Comparing antibody variants against a Lysobacter response regulator

The target is a response regulator from Lysobacter, or possibly one domain of it: MKRSVLVVDDNVYLTRATAQALEAQGLQACGAMNATQALKLVAAQEFDGAIIDVDLKGRVDGVELLAAIRELRPELCAVLTTGHEQGVVDPPEGVMLMRKPYRMSELVAAMFKQDAAA

The starting binder is an antibody Fv, with VH and VL each numbered sequentially: VH: EVQLVQSGAEVKKPGASVKVSCKASGYTFTNYFIHWVRQAPGQGLEWIGGILPGYGNTKYRQKFQGRVTMTADTSTSTVYMELSSLRSEDTAVYYCARFPLESLLSKNSDYNYVWGQGTLVTVSS VL: DVQVTQSPSSLSASVGDRVTITCRSSQSLDDLEPFYNFSWYLHKPGKAPQLLIYEVSNRASGVPDRFSGSGSGTDFTLTISSLQPEDFATYYCMQSLFTDITFGQGTKVEIK

A model of the two together, with the target as the first chain:
Amino acid sequence: MKRSVLVVDDNVYLTRATAQALEAQGLQACGAMNATQALKLVAAQEFDGAIIDVDLKGRVDGVELLAAIRELRPELCAVLTTGHEQGVVDPPEGVMLMRKPYRMSELVAAMFKQDAAA
Amino acid sequence: EVQLVQSGAEVKKPGASVKVSCKASGYTFTNYFIHWVRQAPGQGLEWIGGILPGYGNTKYRQKFQGRVTMTADTSTSTVYMELSSLRSEDTAVYYCARFPLESLLSKNSDYNYVWGQGTLVTVSS
Amino acid sequence: DVQVTQSPSSLSASVGDRVTITCRSSQSLDDLEPFYNFSWYLHKPGKAPQLLIYEVSNRASGVPDRFSGSGSGTDFTLTISSLQPEDFATYYCMQSLFTDITFGQGTKVEIK
Repeated sequence: MKRSVLVVDDNVYLTRATAQALEAQGLQACGAMNATQALKLVAAQEFDGAIIDVDLKGRVDGVELLAAIRELRPELCAVLTTGHEQGVVDPPEGVMLMRKPYRMSELVAAMFKQDAAA
Repeated sequence: EVQLVQSGAEVKKPGASVKVSCKASGYTFTNYFIHWVRQAPGQGLEWIGGILPGYGNTKYRQKFQGRVTMTADTSTSTVYMELSSLRSEDTAVYYCARFPLESLLSKNSDYNYVWGQGTLVTVSS
Repeated sequence: DVQVTQSPSSLSASVGDRVTITCRSSQSLDDLEPFYNFSWYLHKPGKAPQLLIYEVSNRASGVPDRFSGSGSGTDFTLTISSLQPEDFATYYCMQSLFTDITFGQGTKVEIK
């Protein structure tokens, strides 16, 4: 079974490019451009990981969105991506920070680190 | 059995600061936002702000911006609220509380609505 | 930002009366609906607020059938179908939009 990844970024081109790159790595990917779309996708299907842009536009930012998602899916592993040199401090277990731009191989490794250890 | 247990009553003089603690148990501490709410004598419930433990995100009601600081210690599952430059109108019962962040996937019972027992802070000369 | 107006601010009633309390939000937040919650609390002096209704219409555990909630959009209602002696208290609605919490001003229900 292919692993599925949610990609959340309000840049539609980056979201599509990231999803396509993940699919080229043998994963399934769904894109969301805002917090509401992302949460509705999580409600409709299960994901093995999520990639969430910290700097989402609107009332709910990427860190806040991830908290809402993990309220429902406590074990979800996630990568928070940011364009800032200084990002979110002290992420909880199962959450990694990654600065843009990033290589897709680094992204996949960050999300599924425990499988590499097996 | 989710629980929020607060520190004991405090008596302070005007101009001082108070720091109230709220120890959480029975759930994954970093998954939920913890809010602070107060009620002064003869007044309604007033939201002060809250913190998302582990991430460090805080939100403060504008009225309290600059006087309130919320922190969390994930090793002890404890949230702190510090209010400075105390005045007599800050005399109130202070509650910590946990509320759901969303309504779509949370077919949750009232389990997700939890209040601490309250902490009386008295500010008097 | 979003304001919640609760009415009436107080009312006098007798045991057995039907009581209706309303809250109105200043705006509908349709594009943020999955982050929206609406609840009702009973509050008596010296006690923590008691949850009555969550997610608009769901009764909390141990809350009697005489309490019901309804509403949509901007308008929400708490109804007590037959007031009992223990129901004389102050009632608050609470609107939450993700982490943003807004309480209504409260409704004091007093014995006539």

Every structure here, and every gain, loss or lack of change in binding, is a computational estimate rather than a measurement.

Step 1. VL Asp100, in CDR-L3, only grazes the target's Arg59. Could replacing it with methionine, D100M, weaken the interaction with the target?

Result: Unlikely; it is predicted to strengthen it. This variant becomes the parent, the design on which the next replacement is made. Met100 has no lasting contact with the target, but contacts shift elsewhere. VH Tyr55 gains the target's Asp90 and Pro91, VH Leu104 trades target Lys40 for Leu72, and VH Leu105 leaves target Val42 and Ala43. The binder may settle a little differently, though the contacts at the replaced position do not explain the gain.

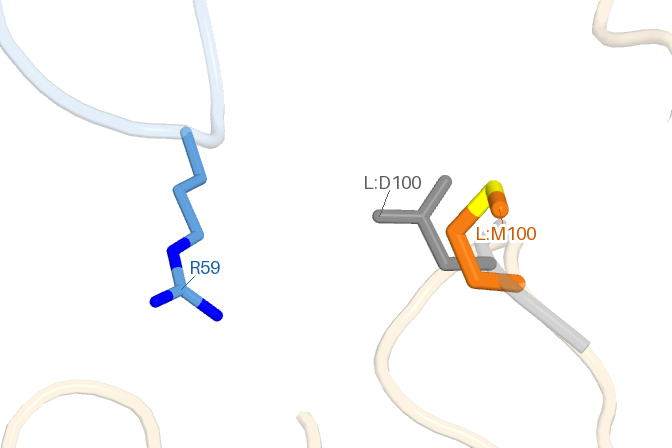
VL D100M near target Arg59, with the old side chain in gray, the new one in orange and the target in blue. Here and below, any dashes link polar atoms that lie close in one sampled model; the discussion ignores those that don't recur across predictions.

Step 2. VH Glu102, in CDR-H3, rests against the target's Leu39 and Leu72, with its negative charge close to that of target Glu71. Does binding get worse or better with the E102T variant?

Result: Better, the prediction says, and E102T joins the parent. Thr102 lies against target Leu39 and Ala68 and hydrogen-bonds to Glu71 through both backbone and side chain. VH Leu105 also comes into contact with that glutamate. The likely reason for the gain is that a small, neutral residue ends the repulsion between two acids and lets the loop bond to the target's helix.

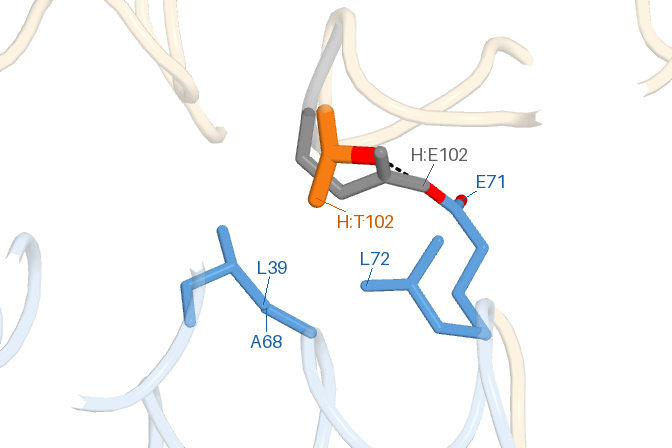
VH E102T with target Leu39, Ala68, Glu71 and Leu72.

Step 3. VL Pro34, in CDR-L1, sits against Thr36, Leu39 and Lys40 on a target helix. Does P34Q weaken binding?

Result: No, predicted binding looks unaffected, and the parent stays. Gln34 keeps only the contact with target Lys40, and the neighboring VL Glu33 loses its salt bridge to that lysine. Neither the proline ring nor this particular bridge appears essential.

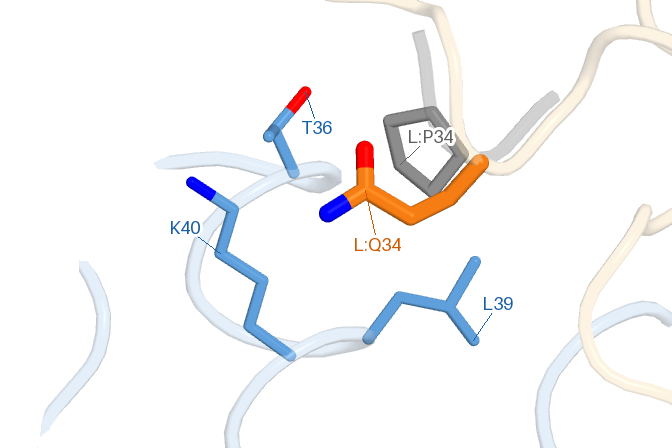
VL P34Q with target Thr36, Leu39 and Lys40.

Step 4. VH Leu52, in CDR-H2, makes a nonpolar contact with the target's Ala67. Could L52D weaken the interaction?

Result: Yes, it is predicted to weaken it greatly, and the replacement is dropped. The variant cannot be placed on the target with confidence, so there are no new contacts to read. An alanine methyl group offers nothing to a carboxylate, and burying a charge against it would probably cost hydration as well as the leucine's hydrophobic contact.

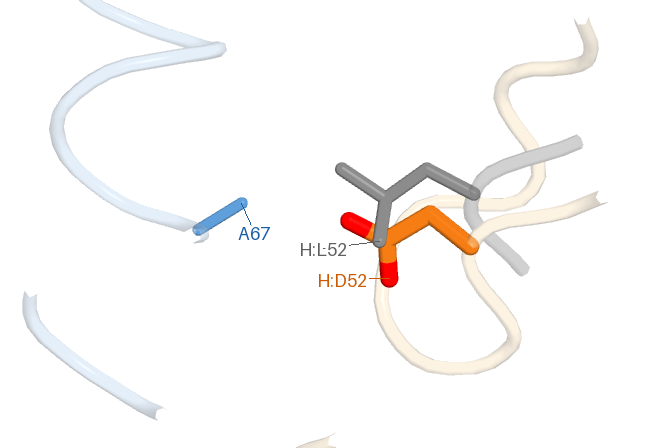
VH L52D with target Ala67.

Step 5. VL Asn37 belongs to CDR-L1 but makes no consistent contact with the target. Is binding worse or better with N37S?

Result: Most likely neither, by the computed estimate, so the parent keeps asparagine. Ser37 does not engage the target either. Exchanging small polar residues outside the contact surface presumably matters little, provided the loop holds its shape.

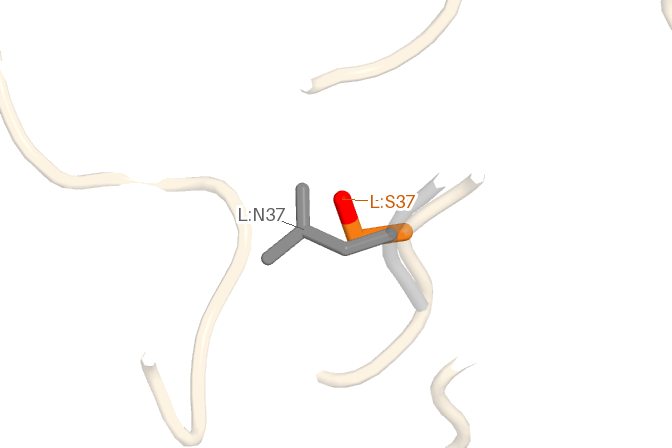
VL N37S, with no target residue near enough to be drawn.

Step 6. VH Leu52 touches target Ala67, while VL Pro34 touches target Thr36, Leu39 and Lys40. Does making both aromatic, with VH L52F and VL P34Y together, weaken binding?

Result: No, modelled binding is about the same, and neither replacement is kept. Phe52 holds on to target Ala67 and also reaches Glu64. Tyr34 meets the same residues as the proline, although the salt bridge from VL Glu33 to target Lys40 is lost. Both sites seem to have room for a ring, but a gain at one could be masking a loss at the other.

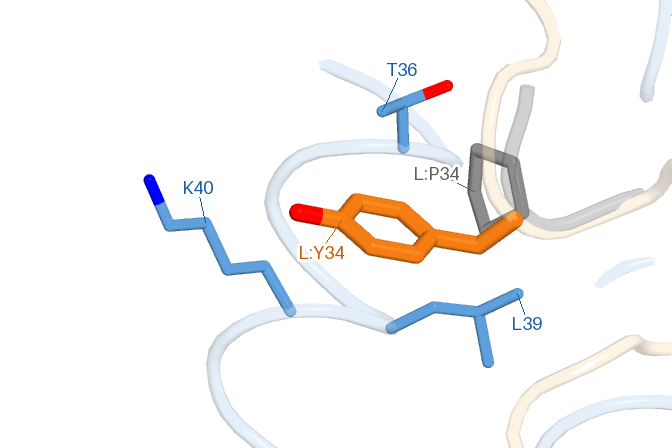
VL P34Y with target Thr36, Leu39 and Lys40.

Step 7. VH Thr102 contacts the target's Leu39 and Ala68 and hydrogen-bonds to its Glu71. Could T102S, which removes a methyl group, weaken the interaction?

Result: Unlikely; it is expected to stay similar, and threonine remains in the parent. Ser102 retains the backbone hydrogen bond to target Glu71 but gives up the side-chain bond and the packing. This suggests that the benefit in step 2 comes mostly from removing the acid and forming the backbone bond, features that serine and threonine share.

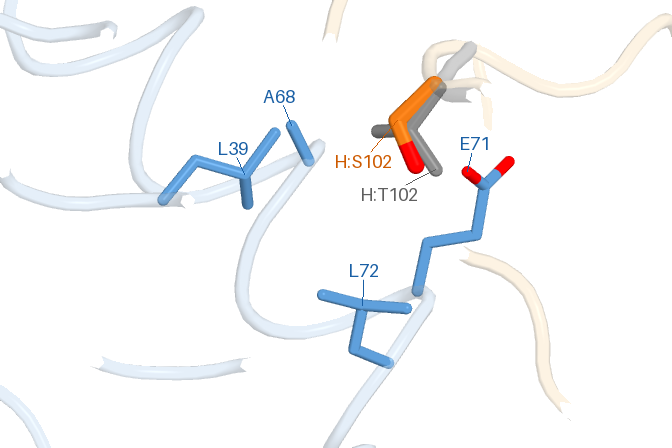
VH T102S with target Leu39, Ala68, Glu71 and Leu72.

Step 8. VH Asn57, in CDR-H2, just brushes the target's Glu64. Can you tell whether binding gets worse or better with N57D?

Result: Much worse, according to the prediction, and the parent is unchanged. No reliable arrangement of the complex emerges, so the reason must be inferred from the parent. Aspartate is nearly the same shape as asparagine, which points to charge: an acid here would probably repel target Glu64. Even a position with little contact can be sensitive to what is put there.

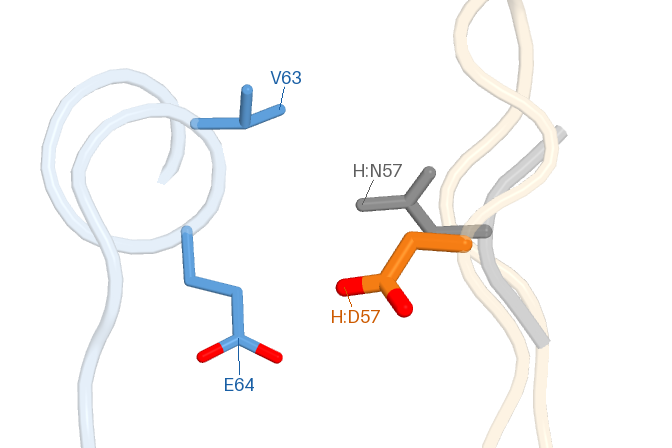
VH N57D with target Val63 and Glu64.

Step 9. In the parent, VH Tyr32 of CDR-H1 has only a glancing contact with target Glu71. Does Y32K weaken binding?

Result: No, computed binding holds about level, and the replacement is not carried forward. Lys32 touches target Glu71 just as lightly and forms no salt bridge, while elsewhere VL Phe35 picks up target Thr36. Simply putting a positive charge near an acid does not seem enough to help.

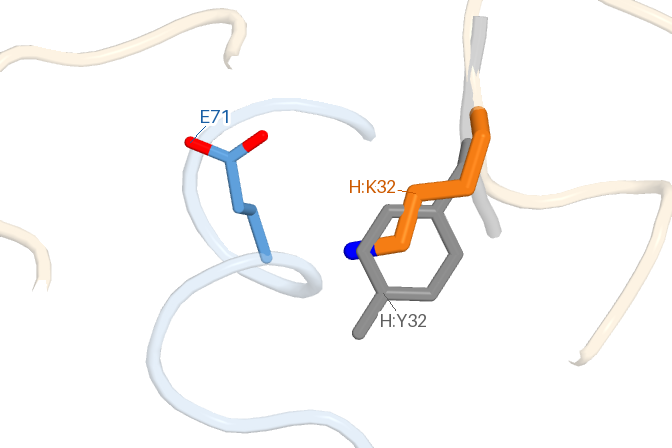
VH Y32K with target Glu71.

Step 10. VL Pro34 still lies against the target's Thr36, Leu39 and Lys40. Could an acid at this position, P34E, weaken the interaction?

Result: Unlikely; the prediction is for similar binding, so proline stays. Glu34 touches only target Lys40, without a salt bridge, and VL Glu33 again loses its own bridge to that lysine. VH Asn31 gains a hydrogen bond to target Arg70. These changes may offset one another, or each may count for little; either way, VL position 34 looks tolerant.

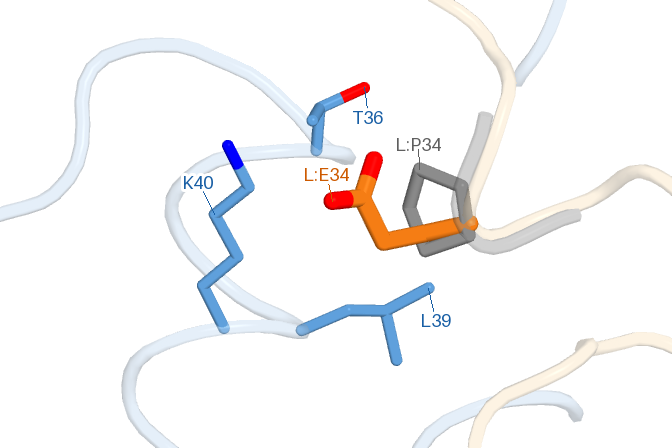
VL P34E with target Thr36, Leu39 and Lys40.

Step 11. VH Pro100, in CDR-H3, makes marginal contact with target Glu71. Does the P100Y variant bind worse or better?

Result: Far worse, in the prediction, and it is set aside. Its position on the target is too uncertain to describe, and the proline's faint contact does not explain so large a loss. Proline restricts the backbone and may shape the loop that presents VH Leu101 and Thr102. Alternatively, a bulky tyrosine may simply not fit.

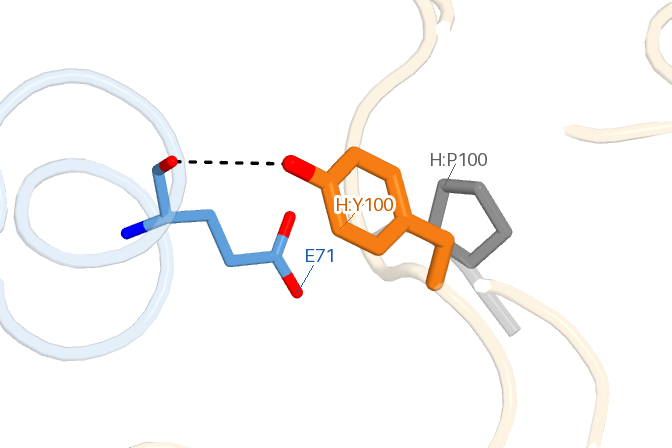
VH P100Y with target Glu71.

Step 12. VH Tyr55, in CDR-H2, leans on the target's Val63, in a helix, and Pro92, in a loop. Does Y55T weaken binding?

Result: No, binding is predicted to be much the same, and the parent retains tyrosine. The smaller Thr55 still meets target Pro92 but no longer reaches Val63. The aromatic ring appears dispensable, perhaps because modest contact with the target's loop is sufficient.

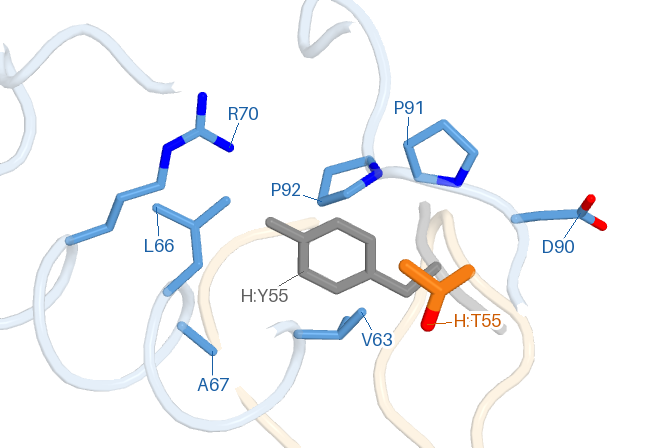
VH Y55T with nearby target residues, including Val63, Pro91 and Pro92.

Step 13. VH Asn57 is only just in touch with target Glu64. Could N57S weaken the interaction?

Result: Unlikely; modelled binding stays similar, and the parent stands. Ser57 forms a hydrogen bond to target Glu64, which may do little more than replace bonds to water. That a neutral residue is tolerated supports charge as the explanation for step 8.

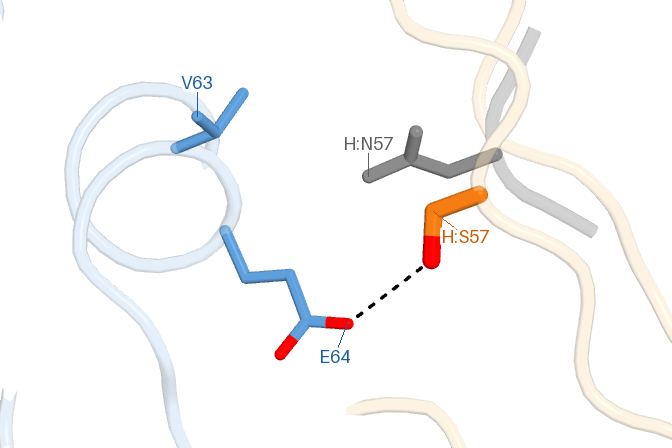
VH N57S with target Val63 and Glu64.

Step 14. VH Asn57 skims target Glu64, and VL Leu32, in CDR-L1, rests on target Arg59. Does binding get worse or better with VH N57K and VL L32D together?

Result: Better, by the computed estimate, and both enter the parent. Lys57 forms a salt bridge with target Asp61 and lies along Glu64, while Asp32 forms a salt bridge with target Lys40. Elsewhere, VH Thr30 meets target Pro92 and VH Phe33 meets target Glu64, which VL Phe98 leaves. VL Glu33 exchanges its bridge to target Lys40 for a hydrogen bond to target Thr36, and VL Asp31 loses its backbone bond to that threonine. Matching charges at both sites is a plausible reason for the gain, but neither replacement is tested alone, so the credit belongs to the pair.

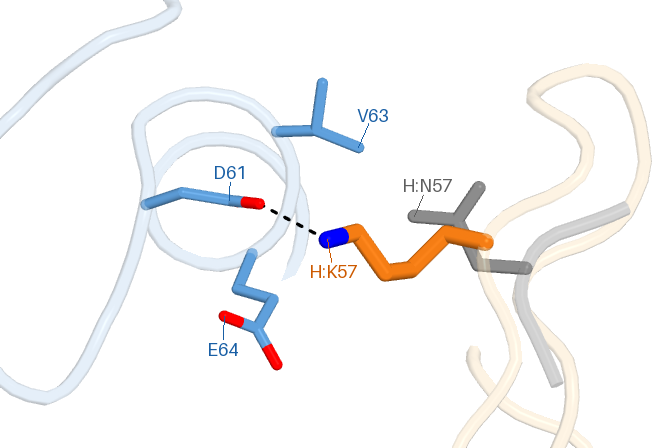
VH N57K with target Asp61, Val63 and Glu64.

The best design of the series carries VH N57K and E102T with VL L32D and D100M. It ranks far above the start in predicted binding, and its interface is modelled with confidence.

Its sequence is: VH: EVQLVQSGAEVKKPGASVKVSCKASGYTFTNYFIHWVRQAPGQGLEWIGGILPGYGKTKYRQKFQGRVTMTADTSTSTVYMELSSLRSEDTAVYYCARFPLTSLLSKNSDYNYVWGQGTLVTVSS VL: DVQVTQSPSSLSASVGDRVTITCRSSQSLDDDEPFYNFSWYLHKPGKAPQLLIYEVSNRASGVPDRFSGSGSGTDFTLTISSLQPEDFATYYCMQSLFTMITFGQGTKVEIK

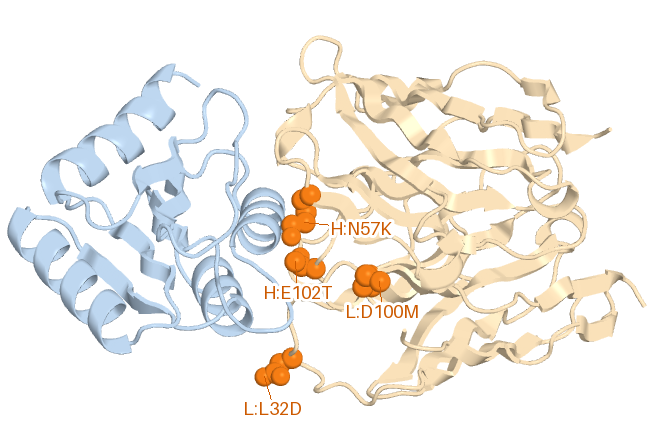
The whole final complex, with the target in pale blue, the binder in pale orange and the side chains that differ from the start as orange spheres.

The predictions favor a binder that covers the nonpolar faces of the target's helices with hydrophobic side chains. VH Leu52 and Leu101 meet target Ala67, VH Leu104 and Leu105 meet target Leu72, and VL Phe35 spreads across a patch that includes target Leu39, Val60, Leu65 and Ala68. Of these binder positions only VH 52 is varied, and it appears to need a nonpolar residue; the case for the others rests on their contacts.

Around that patch, the predictions favor respecting the target's charges. VH 102 does best with a small, neutral residue, threonine or serine, that allows a backbone bond to target Glu71. Lysine at VH 57, facing target Asp61 and Glu64, is favored together with aspartate at VL 32, facing target Lys40. VH Lys59 and VL Thr99 supply further polar partners for target Glu64. Methionine is preferred to aspartate at VL 100, for no clear structural reason.

VH 32 and 55 and VL 34 and 37 accept the replacements tried with little predicted effect. The changes to avoid, on these estimates, are an acid at VH 52, 57 or 102, and a bulky residue such as tyrosine in place of VH Pro100.